Side-chain swaps in a minibinder against a bacterial abasic site processing protein

The target was a bacterial abasic site processing protein.

Target sequence: MCGRAYSTFSDEELYFRYLNRKIWPWPVETKALEIRPNYNMCPTQTAPVVCVSEGRLCVLPMRWGLVPGWAKSVKDADKYSMINARSEEIAEKRSYKAALQKRRCIVPVSGFFEWKREAGANKRPFAVSLKGEPIMGIAGIYEHWVSKESEEVVDSFALVTTAANSFMKEIHDRMPVILGEEDEEGWLDPANSDPASVVKFMKSCPSEWLDSYEVSKAVNSPRNNSPQVLLKLSA

Starting minibinder: MSEAEEVFAEFLKRRLGVSLEEFREILRAYREFKREVKEGSREVEVSGKRLRITLYEERPRYIRKDNVLRFYLEGVYLSVELLN

Predicted complex (target, then binder):
């Protein structure tokens, strides 16, 4: 289950990667980005999310943990733990299918953590990232929720997951859908609403894209949010 | 200045310590260079800073250097590297 990530890229790197590019088919919203490193990103936290909103390519702050339009409150939505959407079921799940049709996004991270199960309930945490690239674009879906009581607005996302490739199988049986740059436009395009055309993006990436290393169990506590959680564990 | 130029100036200031006056000279040099070639490198000196401007036909891959800024401006990918 993909439930922990990290972002060590700068706002300059994020801007260059998504907002400062040759040609998107959409006008780009170039509002200033204010991002800080997050070495231990967890559900309920806010992250920068790339999407096409009102015909414009944007980077918007969104909450990790989907809050569907029917939810009474954020707290009620959290009872269902909608942090990941399985690609095998996403088109058929009532909580996800409308977002998959029209509200797809990209969640940029530097990498993610995953715990390898060992005998005796021991779990070994690994940091997983792309070789030679500072930003991993994870496929997501998002919702725009408005409280019926207070008119509070919450934008929220879930990550799309799929079966592990051969690299990730050594750690865990699931992985996030990591998009290649050539797939980003098609994934983001709200006019591309046919489920058959969307399903092709929701695949495991090539194993050779990934690198990993073991980190200390300091990452286990979300309160440990410093570069130390990314240090390679000594052999 | 255009919105992209403003962002470029701010990033050059933060990353490379480039003043607004120096930015204007860098921008002029970049515009001149891109009229001459589609890709390649050129060194310029601006107020004692030695800079390398590189033009790319495609988005350049990540460069692990603190003294380099990558950008897309006026139809061209570029990098600016502080050499001193």

All structures were generated by modelling, and the effects on binding were predicted from those structures rather than measured.

Step 1. R15N+F71Q was predicted to destabilize the complex severely. In the starting design, binder R15 in the first helix formed a salt bridge with target E12, and binder F71 in the third strand lay against target Y15 and N20. The variant could not be placed reliably on the target. Losing either the charge or the aromatic ring could have been responsible, and the swaps were discarded together.

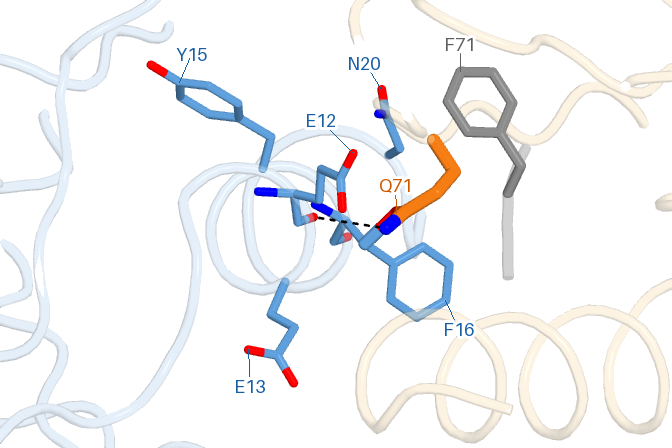
F71Q near target E12, E13, Y15, F16 and N20, with the old side chain in gray, the new one in orange and target residues in blue. These views use one predicted model apiece and draw its polar contacts as dashes; the text counts only contacts that most of the models share.

Step 2. With F11Q, computed binding went down sharply. Binder F11, in the first helix, had rested against target E12 and Y15, whereas the glutamine variant had no dependable modelled position. A flexible, polar amide was probably a poor substitute for a broad nonpolar ring on this surface. F11 was retained.

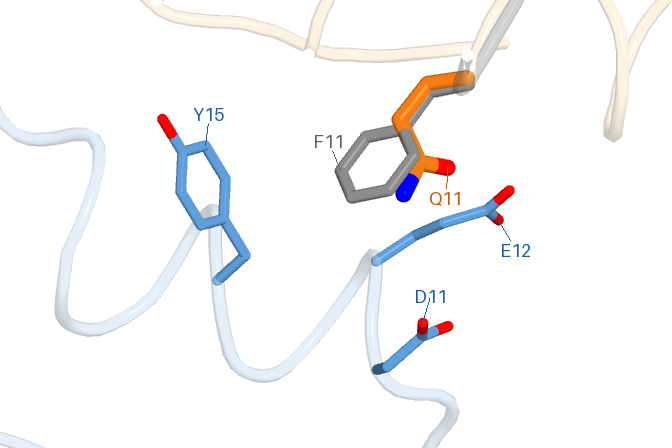
F11Q laid onto the parent's pose, with target D11, E12 and Y15.

Step 3. A4V was computed to be favorable. Near the start of the binder's first helix, alanine had only grazed target Y15, while valine lightly brushed both Y15 and N20. The larger side chain may have filled some space at the rim of the interface, although such faint contacts offered only a tentative explanation. This variant became the parent.

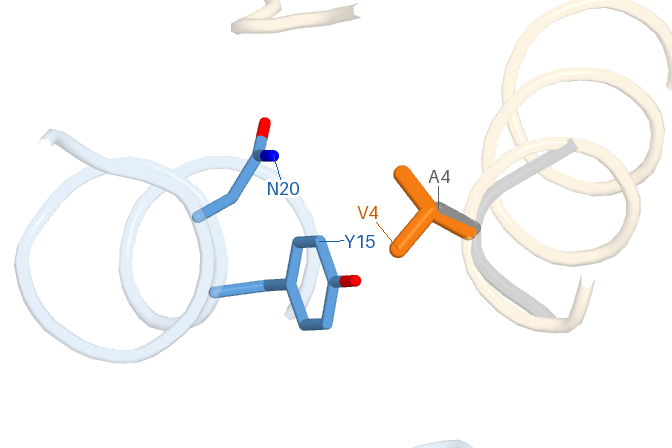
A4V beside target Y15 and N20.

Step 4. Predicted affinity was much lower after Y77A. From the binder's fourth strand, Y77 had contacted target F16 and K22 and hydrogen-bonded to the K22 backbone. Alanine kept no lasting contact, and the binder shifted. Binder V7 reached target K31 and binder R59 bonded to the backbone of target F16, but the salt bridges from binder R14 to target E12 and from binder R59 to target E181 disappeared. The tyrosine therefore seemed to help position the whole binder, and it was kept.

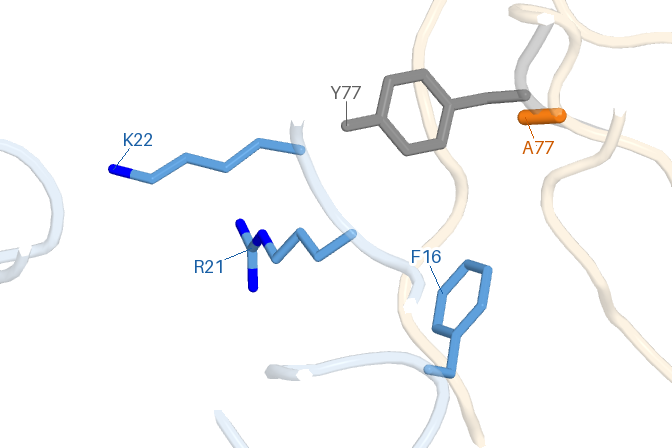
Y77A with target F16, R21 and K22.

Step 5. The modelled interface improved with V7I+R70P. In the binder's first helix, isoleucine preserved valine's contact with target Y15 and extended to target T30. In the third strand, proline lay against target F16 as arginine had. Elsewhere, binder R61 met target E133 and binder R64 paired with target E13, while binder Y62 lost a hydrogen bond to E13. Added nonpolar surface or a stiffer backbone could have helped, but neither swap was tested alone. Both passed into the new parent.

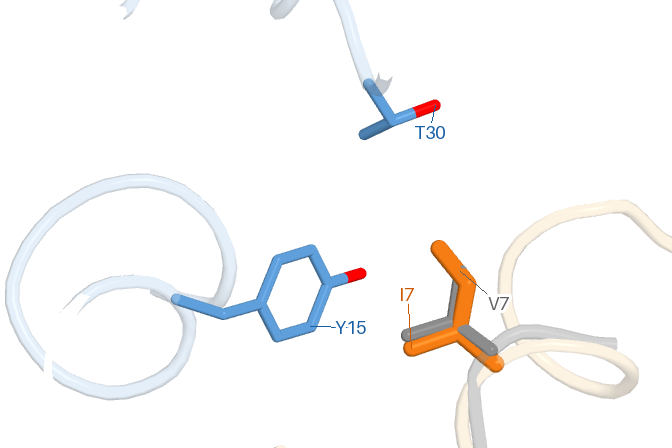
V7I with target Y15 and T30.

Step 6. F71Q, this time alone, was computed to be strongly unfavorable. Glutamine still touched target Y15 and N20 and even added a hydrogen bond to N20. Binder E57 and E58 also engaged target K22, but binder R14 lost its salt bridge to target E12, binder P60 left target F16, and binder R59 approached the like-charged target R21. The new polar contacts apparently could not replace the fit of the aromatic ring. This swap could thus have sufficed to explain step 1, leaving the effect of R15N unknown. The parent was unchanged.

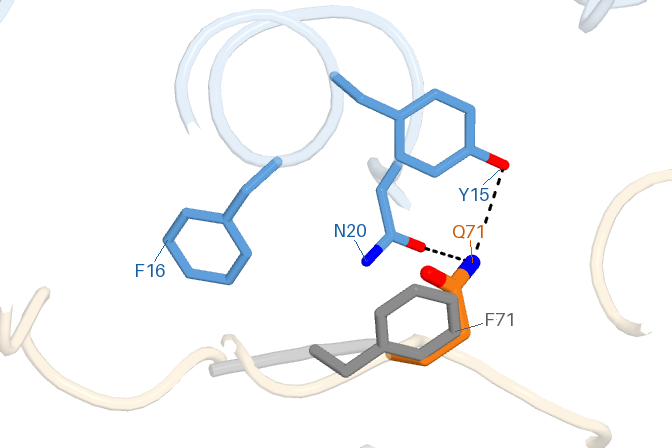
F71Q with target Y15, F16 and N20.

Step 7. I7Q sent computed binding steeply down. Glutamine in the binder's first helix remained against target Y15 but no longer reached T30. Since valine had also lacked the T30 contact, the likelier cause of so large a drop was a polar amide where a branched hydrocarbon had covered the tyrosine ring. Isoleucine stayed.

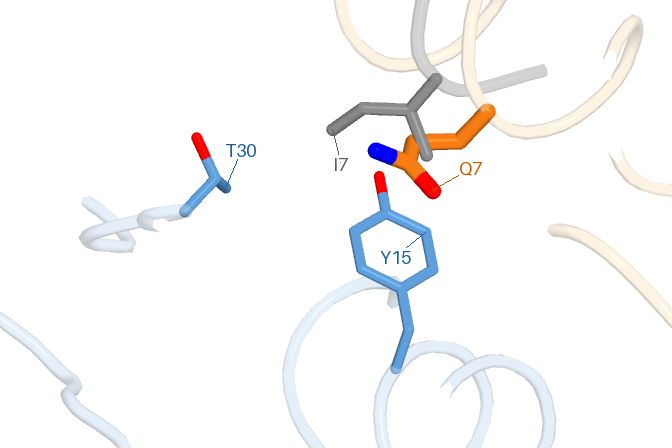
I7Q with target Y15 and T30.

Step 8. I63P was predicted to stabilize the complex. Neither residue at this binder loop position made sustained contact with the target. Its neighbours changed, however: binder Y62 gained a contact with target E12, while binder R61 left target E133 and binder R64 lost its salt bridge to target E13. Proline restricts the backbone and may have held the loop in a more suitable shape, though the contacts did not establish this. The swap was carried forward.

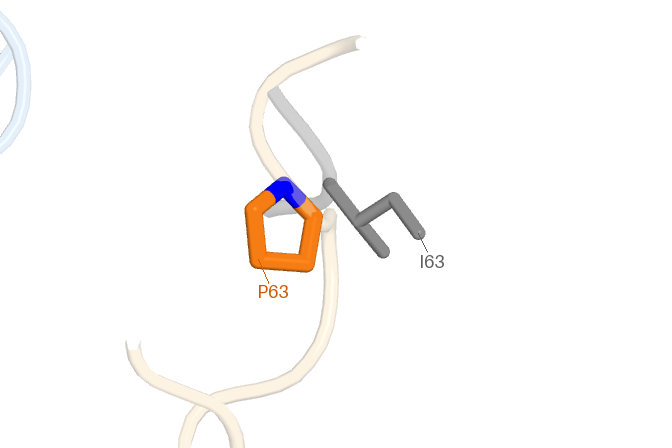
I63P, with no target residue close enough to be drawn.

Step 9. The modelled interface deteriorated with Y72R. Binder Y72, in the third strand, had lain along target N20, R21 and K22, with a backbone hydrogen bond to N20. Arginine preserved that bond and the N20 contact but lost R21 and K22, and binder Y62 separated from target E12. A ring can rest on the hydrocarbon portions of these basic side chains, whereas another positive charge was probably unwelcome beside them. The parent kept its tyrosine.

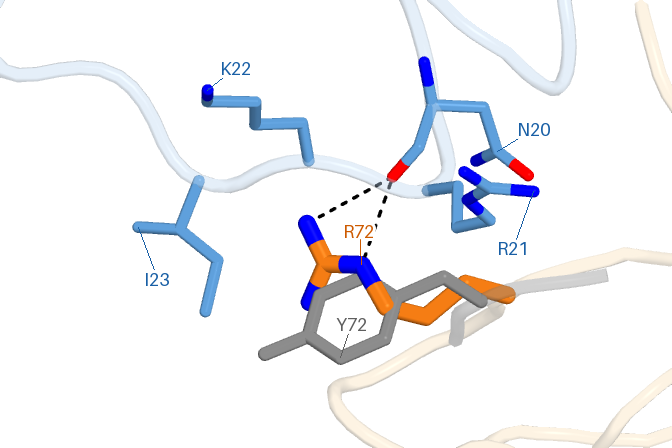
Y72R with target N20, R21, K22 and I23.

Step 10. D66E left predicted affinity essentially unchanged. The swap lengthened an acidic side chain in a binder loop, and neither version engaged the target consistently, which fitted the neutral result. It was not adopted.

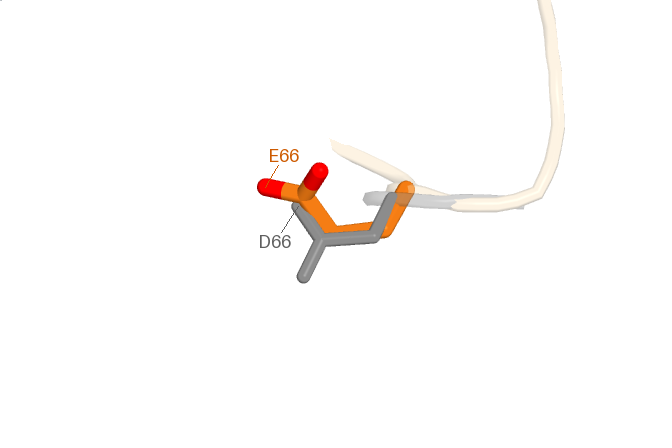
D66E, with no target residue near enough to be shown.

Step 11. Computed binding went down with R14V+Y62H. Binder R14, in the first helix, had formed salt bridges with target D11 and E12, while valine made no persistent contact. In the binder loop, histidine maintained the tyrosine's contacts with target E13 and F16 but not with E12. Binder R64 regained its salt bridge to target E13. Both swaps loosened the hold on this acidic helix, so the decline could not be assigned to either, and neither was kept.

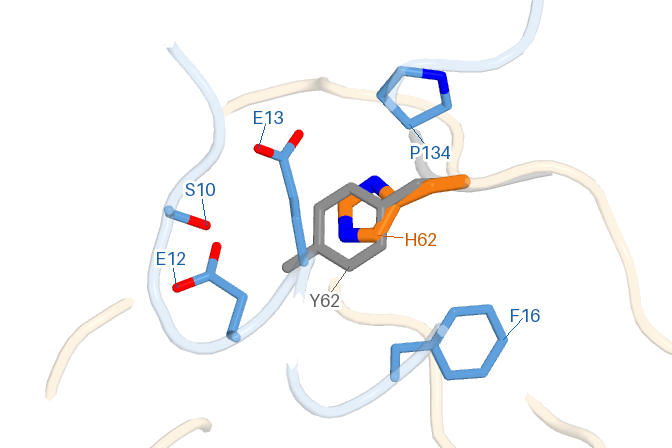
Y62H with target S10, E12, E13, F16 and P134.

Step 12. For I7V+Y77K, predicted affinity was far lower. Valine at binder position 7 still touched target Y15, but lysine lost the contacts that binder Y77 had made with target F16 and K22. Binder R59 and P60 also came away from F16, despite new contacts elsewhere from binder R15 and R64. Y77K was the likelier cause, because earlier parents had carried V7 and removing the tyrosine alone had been costly in step 4. The pair was set aside.

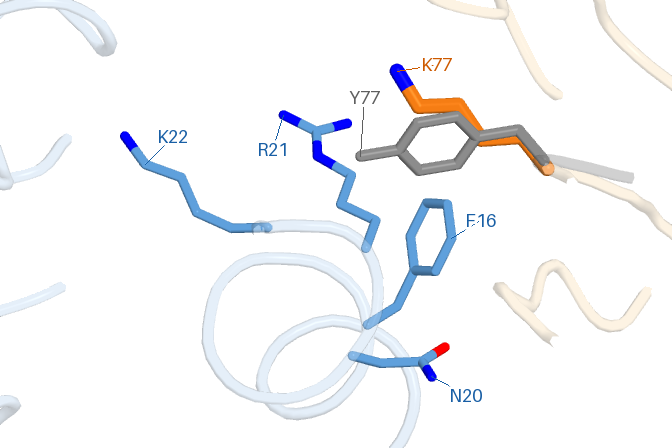
Y77K with target F16, N20, R21 and K22.

Step 13. K38P was computed to be roughly neutral. This binder loop position had no regular target partner as either lysine or proline. Binder E3 gained a contact with target T30, without evident benefit, and the parent remained in place.

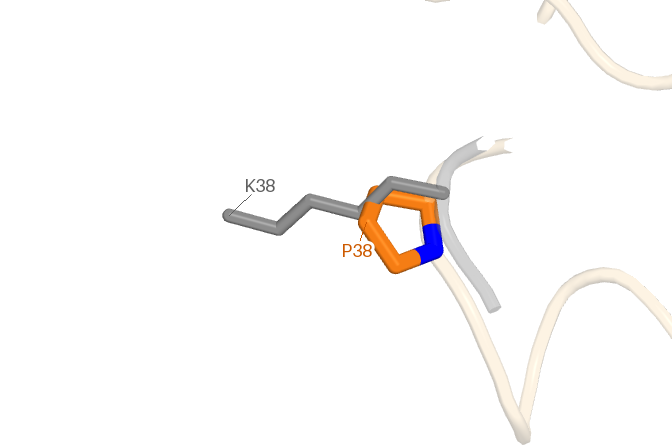
K38P, with no target residue within drawing range.

Step 14. F71Y+Y77Q was predicted to destabilize the complex greatly. Binder F71 had contacted target Y15 and N20, and binder Y77 had bridged target F16 and K22, but modelling found no trustworthy arrangement for the variant. Loss of the ring at position 77 was a plausible cause, in keeping with the alanine and lysine variants. Whether position 71 could tolerate an added hydroxyl remained unresolved, and neither swap was retained.

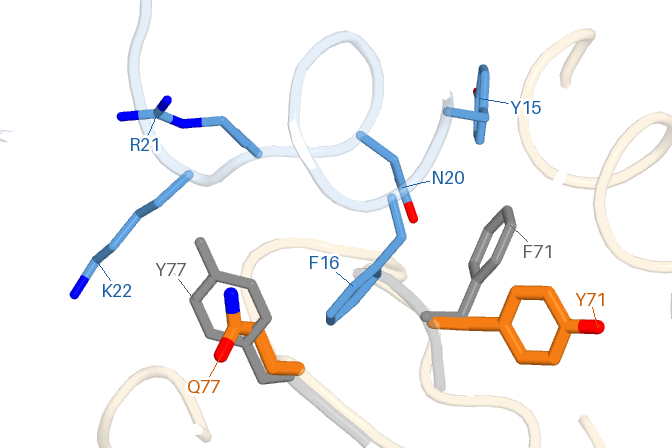
F71Y+Y77Q laid onto the parent's pose, with target Y15, F16, N20, R21 and K22.

Step 15. Computed binding held about level with E10L. Glutamate at this position in the binder's first helix had no stable target contact, and leucine merely skimmed target A32, probably burying too little surface to matter. The swap was not taken up.

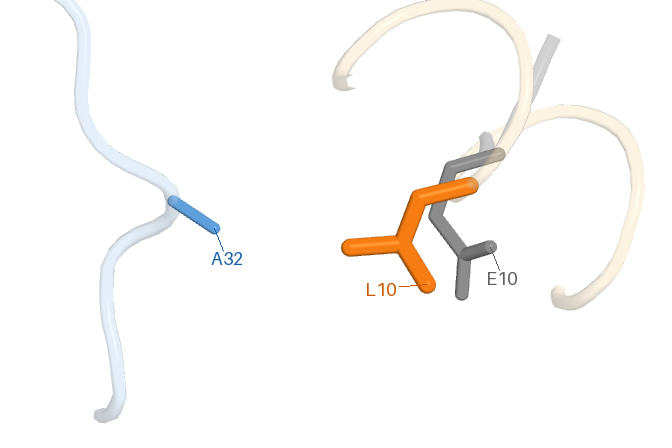
E10L beside target A32.

The best design overall was the parent produced in step 8. It carried A4V+V7I+I63P+R70P, had a confidently modelled interface, and was predicted to bind far better than the starting design.

Final sequence: MSEVEEIFAEFLKRRLGVSLEEFREILRAYREFKREVKEGSREVEVSGKRLRITLYEERPRYPRKDNVLPFYLEGVYLSVELLN

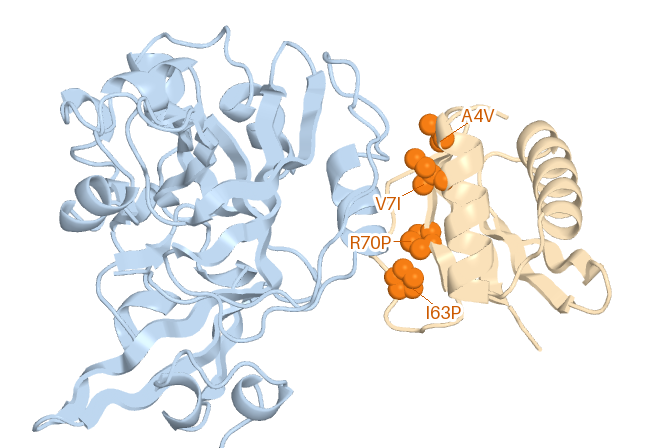
The whole final complex, with the target in pale blue, the binder in pale orange and side chains differing from the start as orange spheres.

The predictions favored a binder that covered target Y15 and F16 and the adjoining N20–K22 loop with nonpolar and aromatic side chains. Around target Y15, this meant phenylalanine at binder positions 11 and 71, a branched hydrocarbon at 7, and valine rather than alanine at 4. Along the target loop, tyrosine was preferred at binder positions 72 and 77, with Y77 both contacting target F16 and hydrogen-bonding to the backbone of target K22. Binder R14 and R15 complemented the acidic D11–E12 patch of the target, and binder Y62 lay alongside, although their individual contributions were not isolated. Proline was favored at binder position 63 and accommodated at 70, while the swaps at 10, 38 and 66 made little difference. The models argued against glutamine at binder positions 7, 11 or 71, against arginine at 72 beside the target's basic loop, and against removing the tyrosine at 77.